# Nanobody mutations against an HTH cro/C1-type protein

The target is an HTH cro/C1-type domain-containing protein from Neisseriaceae.

Target sequence: MAEGYTLRQWLDEKRGRVKFLADKLQKHYSWVSQIANGNRKAPLDTAIKISELTGNAVSVESIAKAYKNKSSLLN

Starting nanobody (VHH), numbered sequentially along the chain: QVQLVESGGGLVQAGGSLRLSCAASESISSLYAVGWFRQAPGPEREFVATIFIEDGSTYYRNSVKGRFTISRDNAKNTVYLQMNNMKPEDTAVYYCAAVKIFDGSRPRIQTYWGQGTQVTVSS

This is the structural model for those sequences.
């Protein structure tokens, strides 16, 4: 976790990144934010695209962990 | 498709330096991002550094910040990883990866990987 980026961290580093992902994925801004915050599970093919759009600095595993971690806490 | 060839790997003493090169088969100005990743025995491939081609912004894993520098030479279609103050834990196969975005009515995103170059840091 400390060695790599989360999607939330990557989005927060530069203005316009939520809009950029939303546009490239053809999704609403809120969908992107929900994935980053762990409130929505990204399908595998979409998680791969998100990872690639971050230059692969954010791994698919990191994206999936946000949802798993949030789900674990709510249970 | 984009072909990537890594070079510059080898054996280096702890504290030493190496520079890796990643030569691309097409102009790097057509790429969205180029990065370096590494795989040590056992663990999964891990992110090392990425440069975004349009604006030149760079990102590093925390453990290499201040020691490694990613850069590019557009004229040579090459991306570099300068590795200074190397440590035994930097020992790995290093892979170059490029992301290309195909914009159009059906946008596509594709990552291309090189074959890797071995880096070994002796103590």
């Amino acid at each position: 976790m400390a060695e790599g980026y989360t999607l939330r961290q990557w989005l927060d580093e530069k203005r316009g990144r939520v809009k950029f992902l939303a546009d490239k994925l053809q999704k609403h801004y809120s969908w992107v934010s929900q994935i980053a915050n762990g409130n929505r599970k990204a399908p595998l093919d979409t998680a791969i695209k998100i990872s690639e759009l971050t230059g692969n600095a954010v791994s698919v595993e990191s994206i999936a962990k946000a949802y798993k971690n949030k789900s674990s806490l709510l249970n | 498709q984009v072909q990537l060839v890594e070079s510059g790997g080898g054996l280096v003493q702890a504290g030493g330096s190496l520079r890796l090169s990643c030569a691309a088969s097409e102009s790097i100005s057509s790429l969205y991002a180029v990065g370096w990743f590494r795989q040590a025995p056992g663990p999964e491939r891990e992110f090392v550094a990425t440069i975004f081609i349009e604006d030149g912004s760079t990102y590093y894993r925390n453990s290499v910040k201040g020691r490694f520098t990613i850069s590019r030479d557009n004229a040579k279609n090459t991306v570099y990883l300068q590795m200074n103050n190397m440590k035994p834990e930097d020992t790995a196969v290093y892979y170059c990866a490029a992301v290309k975005i195909f914009d159009g009515s059906r946008p596509r995103i594709q990552t291309y990987w090189g074959q890797g170059t071995q880096v070994t840091v002796s103590s």

Every structure here, and every gain, loss or tie in binding, is a computed estimate rather than a measurement.

## 1. D103Q

Here's the takeaway for D103Q: predicted binding deteriorates sharply. In the reference, the best design so far, Asp103 of the binder's CDR3 loop forms a salt bridge with target Lys24. Glutamine can hydrogen-bond but has no charge, and the candidate yields no reliable binding pose. A negative charge opposite Lys24 appears to matter, and the starting design remains the reference.

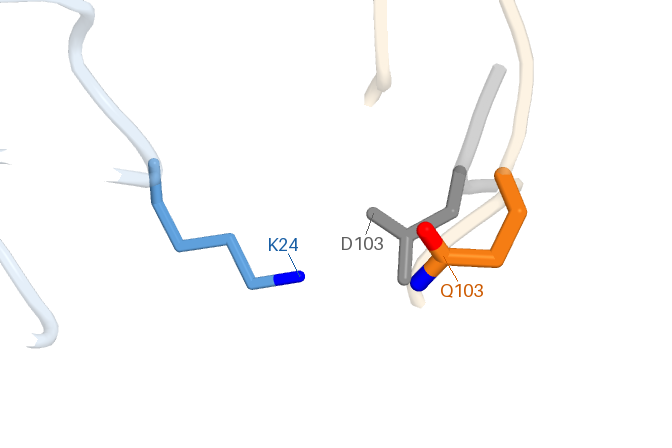
D103Q is overlaid on the reference pose near target Lys24, with the old side chain gray, the new one orange and target residues blue. Each close-up shows one of several predicted models, with close polar atoms joined by dashes; the discussion ignores those that don't recur across predictions.

## 2. P107R and I109G

Given P107R and I109G, the model expects greatly diminished binding. In CDR3, Pro107 only grazes target Gln26, while Ile109 rests against target Lys49, Glu52 and Leu53. Glycine removes that nonpolar side chain, and both mutations loosen the backbone. Either could explain why no dependable pose emerges, and neither is kept.

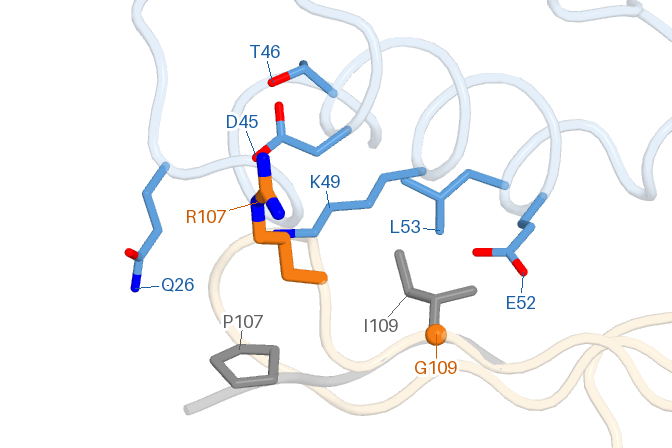
I109G and P107R are overlaid on the reference pose near target Gln26, Lys49, Glu52 and Leu53.

## 3. Y32H

For binding to the target, Y32H is predicted to be beneficial. Like tyrosine, histidine at this CDR1 position lies against target Phe20 and Leu53 and hydrogen-bonds to the Leu53 backbone. Elsewhere, binder Phe52 loses touch with target Gly55. The smaller ring may fit more comfortably, although the contacts do not explain the gain. This candidate becomes the reference.

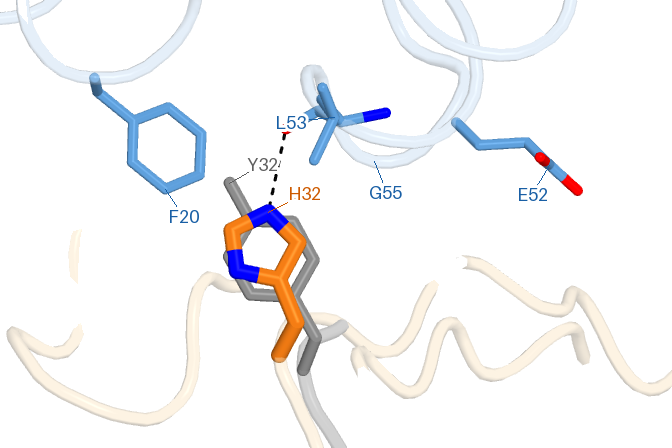
Y32H is shown with target Phe20, Glu52, Leu53 and Gly55.

## 4. S57Q and R106K

Put simply, S57Q with R106K should make this binder stick more tightly, according to the model. In CDR2, Ser57 hardly reaches target Arg17, whereas the longer glutamine hydrogen-bonds to both Glu13 and Arg17. An amide suits these oppositely charged partners because it both donates and accepts hydrogen bonds. Lys106 in CDR3 brushes target Gln26, just as arginine did.

Binder Tyr59 also gains hydrogen bonds to target Trp10 and Glu13, and binder Phe47 meets target Asn56, while binder Thr111 loses its bond to Asn56. Gln57 is the likelier contributor but is not tested alone. Both mutations enter the reference.

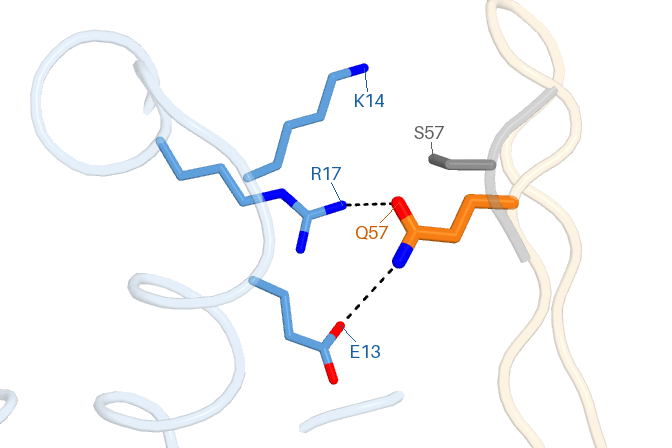
S57Q is shown with target Glu13, Lys14 and Arg17.

## 5. F52P, D103E and I109V

Relative to the reference, the candidate with F52P, D103E and I109V is predicted to bind better. In CDR3, Glu103 preserves the salt bridge with target Lys24, and Val109 covers target Lys49, Glu52 and Leu53 as isoleucine did. In CDR2, Pro52 gives up the phenylalanine's contacts with target Trp10 and Thr54.

Binder Ala33 now meets target Gly55, and binder Asp55 adds a salt bridge with target Arg17. In exchange, binder Gln57 and Tyr59 lose their hydrogen bonds to target Arg17 and Trp10, respectively, and binder Phe47 leaves target Ala57. Proline may let CDR2 settle differently, but no single mutation can be credited. All three are carried forward.

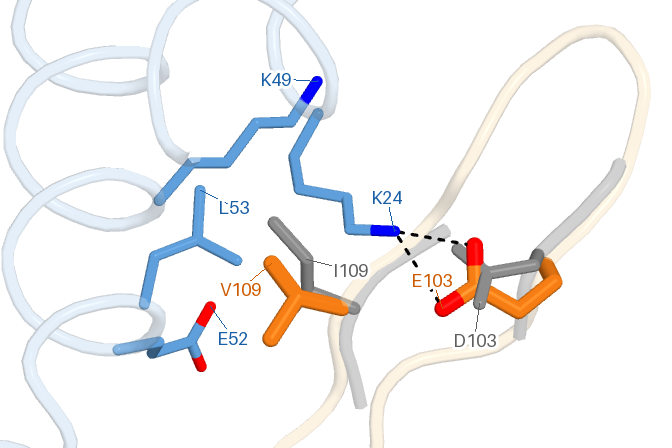
I109V and D103E are shown with target Lys24, Lys49, Glu52 and Leu53.

## 6. S105R

Here's the takeaway for S105R: computed binding holds roughly steady. This CDR3 residue hydrogen-bonds to target Gln26 through its own backbone, which may be why arginine serves as well as serine. Binder Tyr59 picks up contact with target Trp10 and a hydrogen bond to Arg17, without clear benefit. The reference stands.

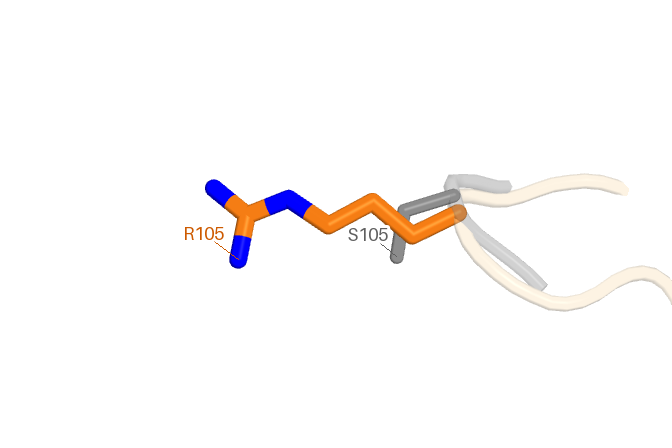
S105R is shown with no target residue close enough to draw.

## 7. S30N

Given S30N, the model expects essentially unaltered binding. Neither serine nor asparagine at this CDR1 position keeps in contact with the target, so the swap between small polar residues probably has little to act on. Ser30 stays.

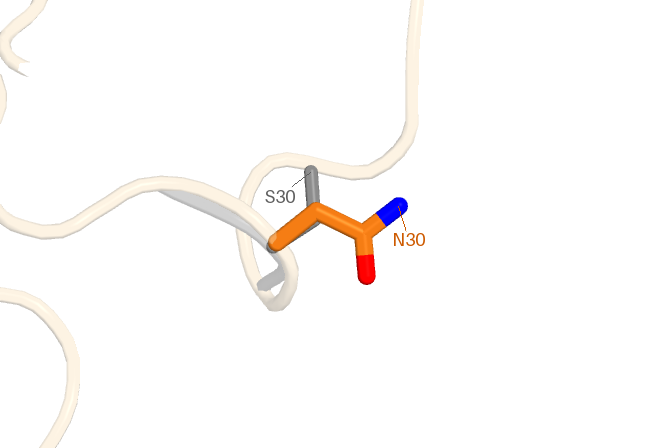
S30N is shown without any target residue in drawing range.

## 8. S105R, R108K and Q110T

For binding to the target, S105R, R108K and Q110T together are predicted to be about neutral. In CDR3, Arg105 keeps the backbone bond to target Gln26, position 108 still has no lasting partner, and Thr110 skims target Glu52 as glutamine did. Binder Tyr59 gains a hydrogen bond to target Arg17. The mutated side chains seem peripheral, and none is adopted.

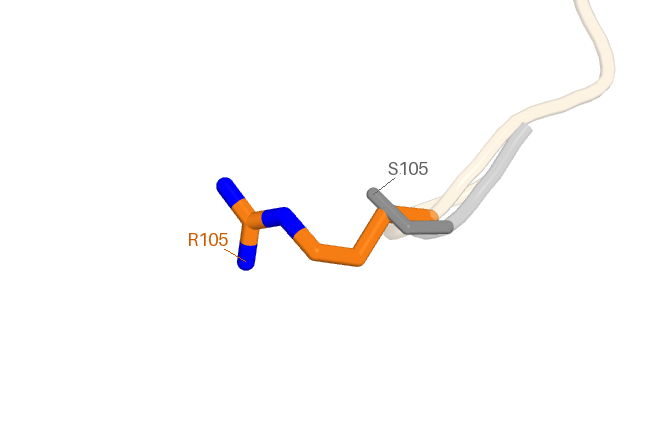
S105R is shown from this triple mutant, with no target residue near enough to include.

## 9. S105R and Q110T

Put simply, S105R with Q110T is expected to leave the binder sticking about as before. The backbone bond from binder position 105 to target Gln26 persists, as does the faint contact from position 110 to target Glu52. Binder Thr111 adds a backbone hydrogen bond to Glu52, apparently too little to matter. The reference is unchanged.

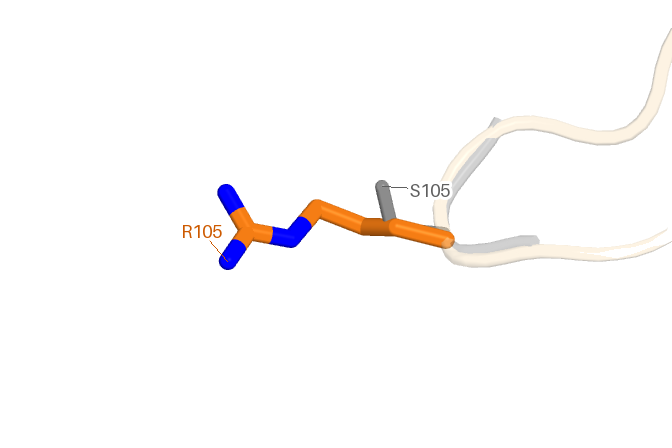
S105R is shown from this double mutant, with no target residue in drawing range.

## 10. D55Y and S105D

Relative to the reference, D55Y with S105D is predicted to bind far worse. Asp55 in CDR2 forms salt bridges with target Lys14 and Arg17, which a bulky, neutral tyrosine cannot replace. The pose shifts, Asp105 in CDR3 lacks the backbone bond to target Gln26, and neither new residue finds a steady partner. Losing the charge at 55 is a plausible cause, but Asp105 may contribute. Both are dropped.

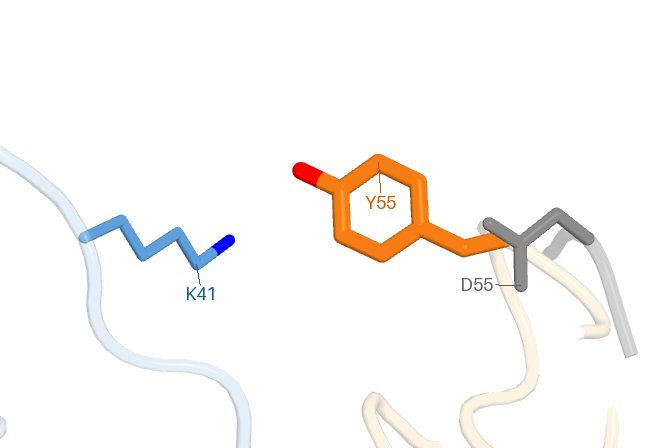
D55Y is shown near target Lys41, with the old binder overlaid on the new pose.

## 11. Q110T

Here's the takeaway for Q110T alone: modelled binding stays about level. Glutamine and threonine both make only glancing contact with target Glu52, suggesting that this CDR3 side chain contributes little. The reference keeps Gln110.

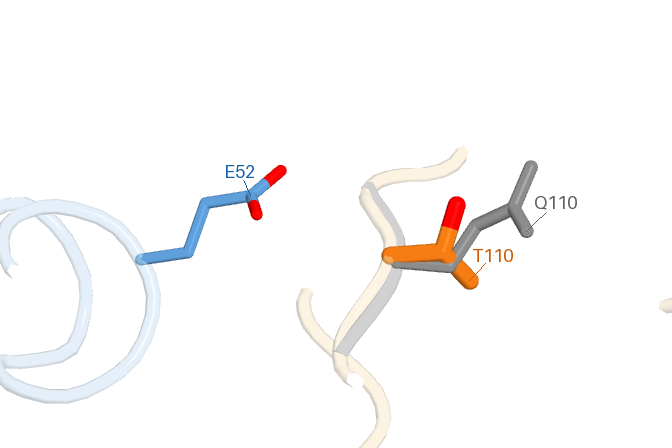
Q110T is shown beside target Glu52.

## 12. H32Y, S105D and K106N

Given H32Y, S105D and K106N, the model expects much weaker binding. Tyr32 retains the histidine's contacts with target Phe20 and Leu53 and also touches Gly55. The pose shifts, however, and CDR3 loosens its hold. Positions 105 and 106 leave target Gln26, binder Ile101 leaves target Phe20 and Lys24, and binder Pro107 also leaves Lys24.

Both S105D candidates shift pose, which casts suspicion on aspartate there, though it is never tested alone. H32Y also undoes an earlier predicted gain. The candidate is set aside.

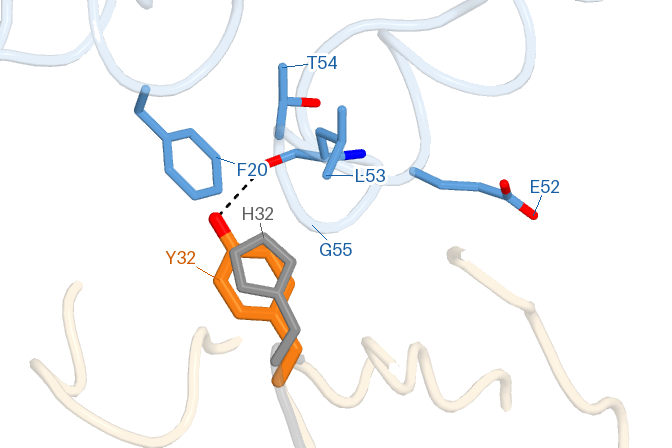
H32Y is shown with target Phe20, Leu53 and Gly55 among its neighbors.

## 13. S30N and R108K

For binding to the target, S30N with R108K is computed to be roughly neutral. Neither the CDR1 nor the CDR3 position engages the target steadily, before or after mutation, which fits the lack of effect. The reference carries on.

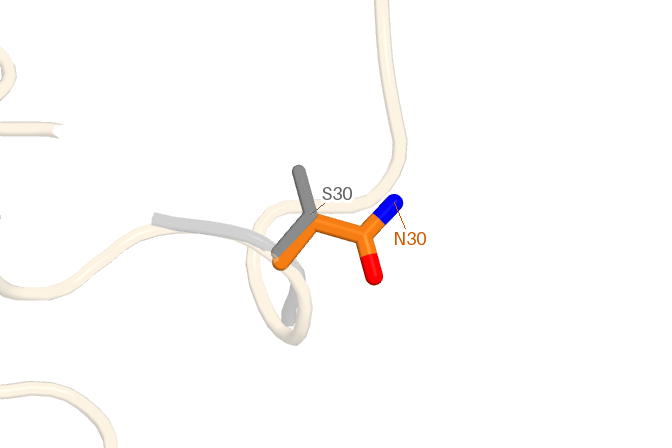
S30N is shown from this pair of mutations, with no target residue close enough to appear.

## 14. A33G, D55N and V99A

Put simply, A33G, D55N and V99A are predicted to make the binder stick far less tightly. Glycine removes the CDR1 methyl group that meets target Gly55, and alanine shortens the CDR3 side chain resting on target Glu52. Asn55 resembles aspartate in shape but lacks its charge for target Lys14 and Arg17. No trustworthy pose results, so these likely costs cannot be separated. None is kept.

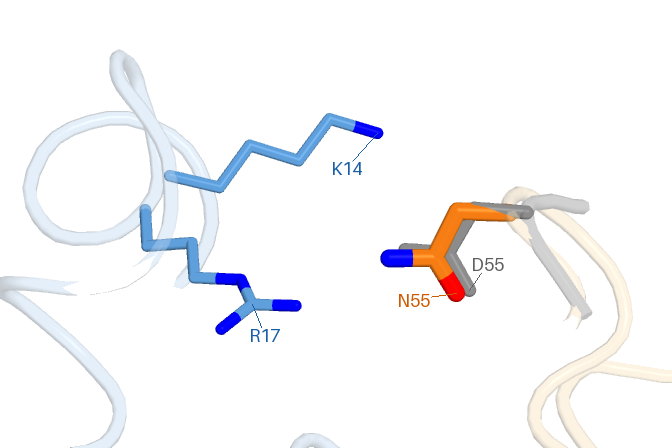
D55N is overlaid on the reference pose near target Lys14 and Arg17.

## 15. T50N, D55R and V109G

Relative to the reference, T50N, D55R and V109G together probably bind far worse, by the model's estimate. Thr50 in CDR2 hydrogen-bonds to the backbone of target Gly55 and touches target Ala57, a fit that asparagine may not reproduce. Arg55 would bring a positive charge toward target Lys14 and Arg17, and Gly109 has no side chain to cover target Lys49, Glu52 and Leu53. The complex cannot be placed with confidence, and the reference stays.

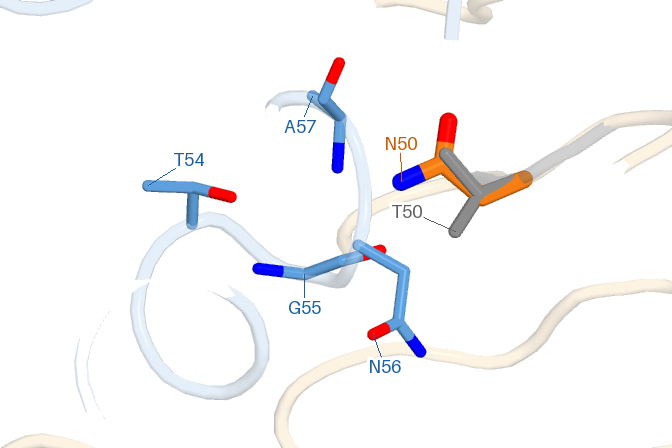
T50N is overlaid on the reference pose near target Thr54, Gly55, Asn56 and Ala57.

## 16. D55T, Y59V and S105G

Here's the takeaway for D55T, Y59V and S105G: predicted binding falls steeply. Thr55 lacks the charge that pairs with target Lys14 and Arg17. Also in CDR2, Tyr59 spreads across target Tyr5, Glu13 and Ala57 and hydrogen-bonds to Glu13, while valine has neither its reach nor its hydroxyl. Gly105 could still bond to target Gln26 through the backbone but may loosen CDR3. No reliable pose remains to apportion the loss, and all three are discarded.

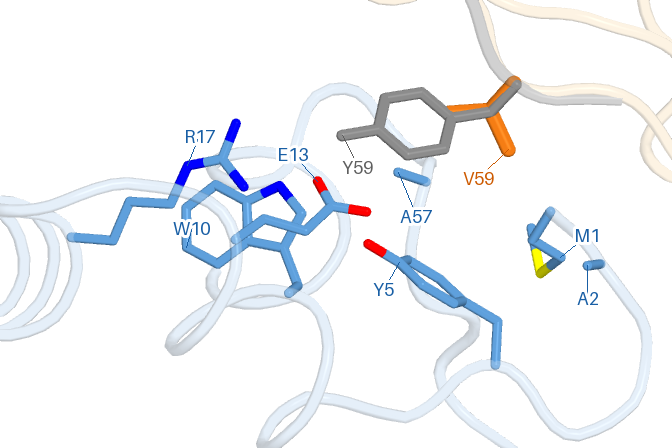
Y59V is overlaid on the reference pose near target residues including Tyr5, Glu13 and Ala57.

## 17. A33V, T50S and V99A

Given A33V, T50S and V99A, the model expects severely diminished binding. Val33 may crowd target Gly55. Ser50 keeps a hydroxyl for the Gly55 backbone but loses the methyl group that may support contact with target Ala57, and Ala99 offers less surface to target Glu52. The absence of a convincing pose suggests that this patch is sensitive to side-chain size, although no mutation is isolated. The reference holds.

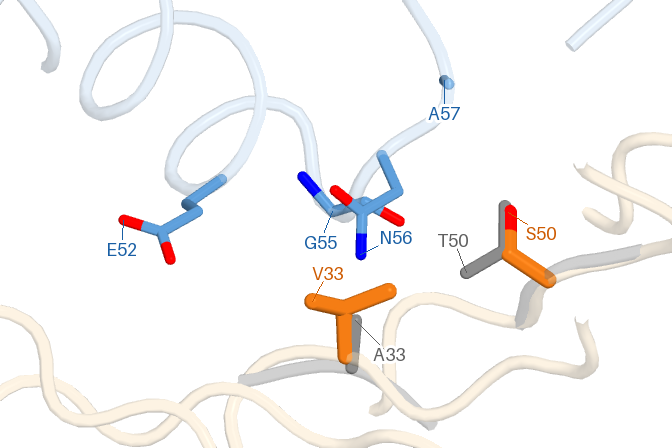
T50S and A33V are overlaid on the reference pose near target Glu52, Gly55, Asn56 and Ala57.

## 18. H32Y, A33S and Q57S

For binding to the target, H32Y, A33S and Q57S together are predicted to be strongly detrimental. Tyr32 keeps the contacts with target Phe20 and Leu53, but Ser33 scarcely meets target Gly55, and Ser57 loses the hydrogen bond to target Glu13. Binder Thr50 loses its bond to the Gly55 backbone, binder Asp55 its bridge to target Arg17, and binder Tyr59 its contact with target Ala57.

New contacts from binder Phe47, Tyr59 and Thr111, to target Ala57, Arg17 and Glu52 respectively, apparently do not compensate. The candidate is not adopted.

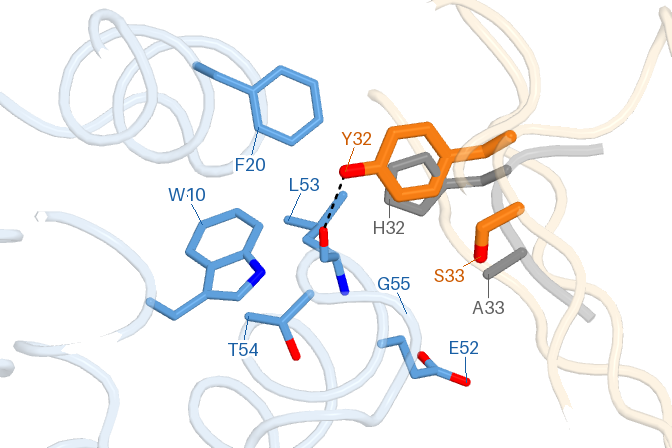
H32Y and A33S are shown with target residues including Phe20, Leu53 and Gly55.

## 19. R108K

Put simply, R108K is predicted to leave the binder sticking much as before. Both side chains are positive, and neither holds a target contact from this CDR3 position. Arg108 stays in the reference.

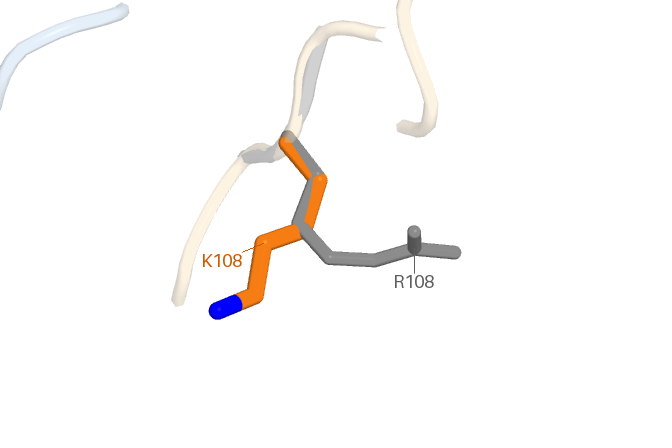
R108K is shown with no target residue near enough to draw.

## The best design

Candidate 5 is the best overall and is predicted to bind far better than the starting nanobody. It carries Y32H, F52P, S57Q, D103E, R106K and I109V, and its interface is modelled with confidence.

Final sequence: QVQLVESGGGLVQAGGSLRLSCAASESISSLHAVGWFRQAPGPEREFVATIPIEDGQTYYRNSVKGRFTISRDNAKNTVYLQMNNMKPEDTAVYYCAAVKIFEGSKPRVQTYWGQGTQVTVSS

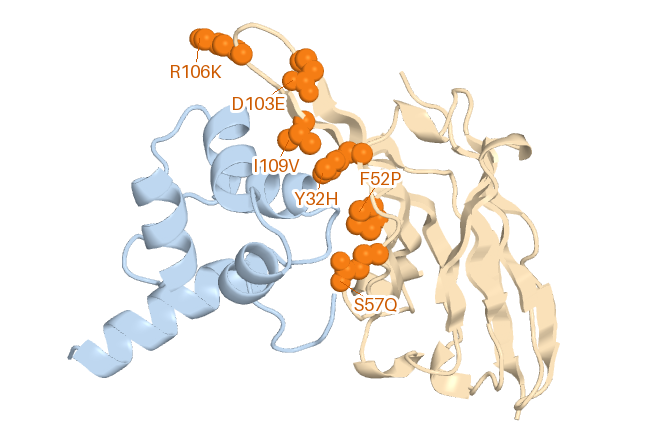
The whole final complex is shown with the target pale blue, the binder pale orange and side chains that differ from the start as orange spheres.

## What this target wants from a binder

The predictions favor acidic side chains facing the target's basic helical residues: Asp or Glu at binder position 103 for Lys24, and Asp55 for Lys14 and Arg17. Nearby, they favor binder Gln57 and Tyr59, which hydrogen-bond to target Glu13, with the tyrosine also covering target Tyr5 and Ala57.

Around target Phe20, Lys49, Glu52 and Leu53, the favored surface is largely nonpolar: binder Val99, Ile101 and Val or Ile at 109. Histidine is preferred over tyrosine at 32, and binder Thr111 hydrogen-bonds to target Glu52. Against the target's Gly55 to Ala57 loop, the best design keeps compact Ala33 and Thr50, with framework Phe37 at target Asn56. It does without an aromatic side chain at binder position 52.

Binder positions 30, 108 and 110 tolerate the polar swaps tried, and 105 accepts arginine, all without predicted gain. The clearest change to avoid is removing the charge at 103. The predictions also disfavor replacing Asp55 or Tyr59, putting glycine at 109 or aspartate at 105, and altering Ala33, Thr50 or Val99, although these warnings rest on combined mutations.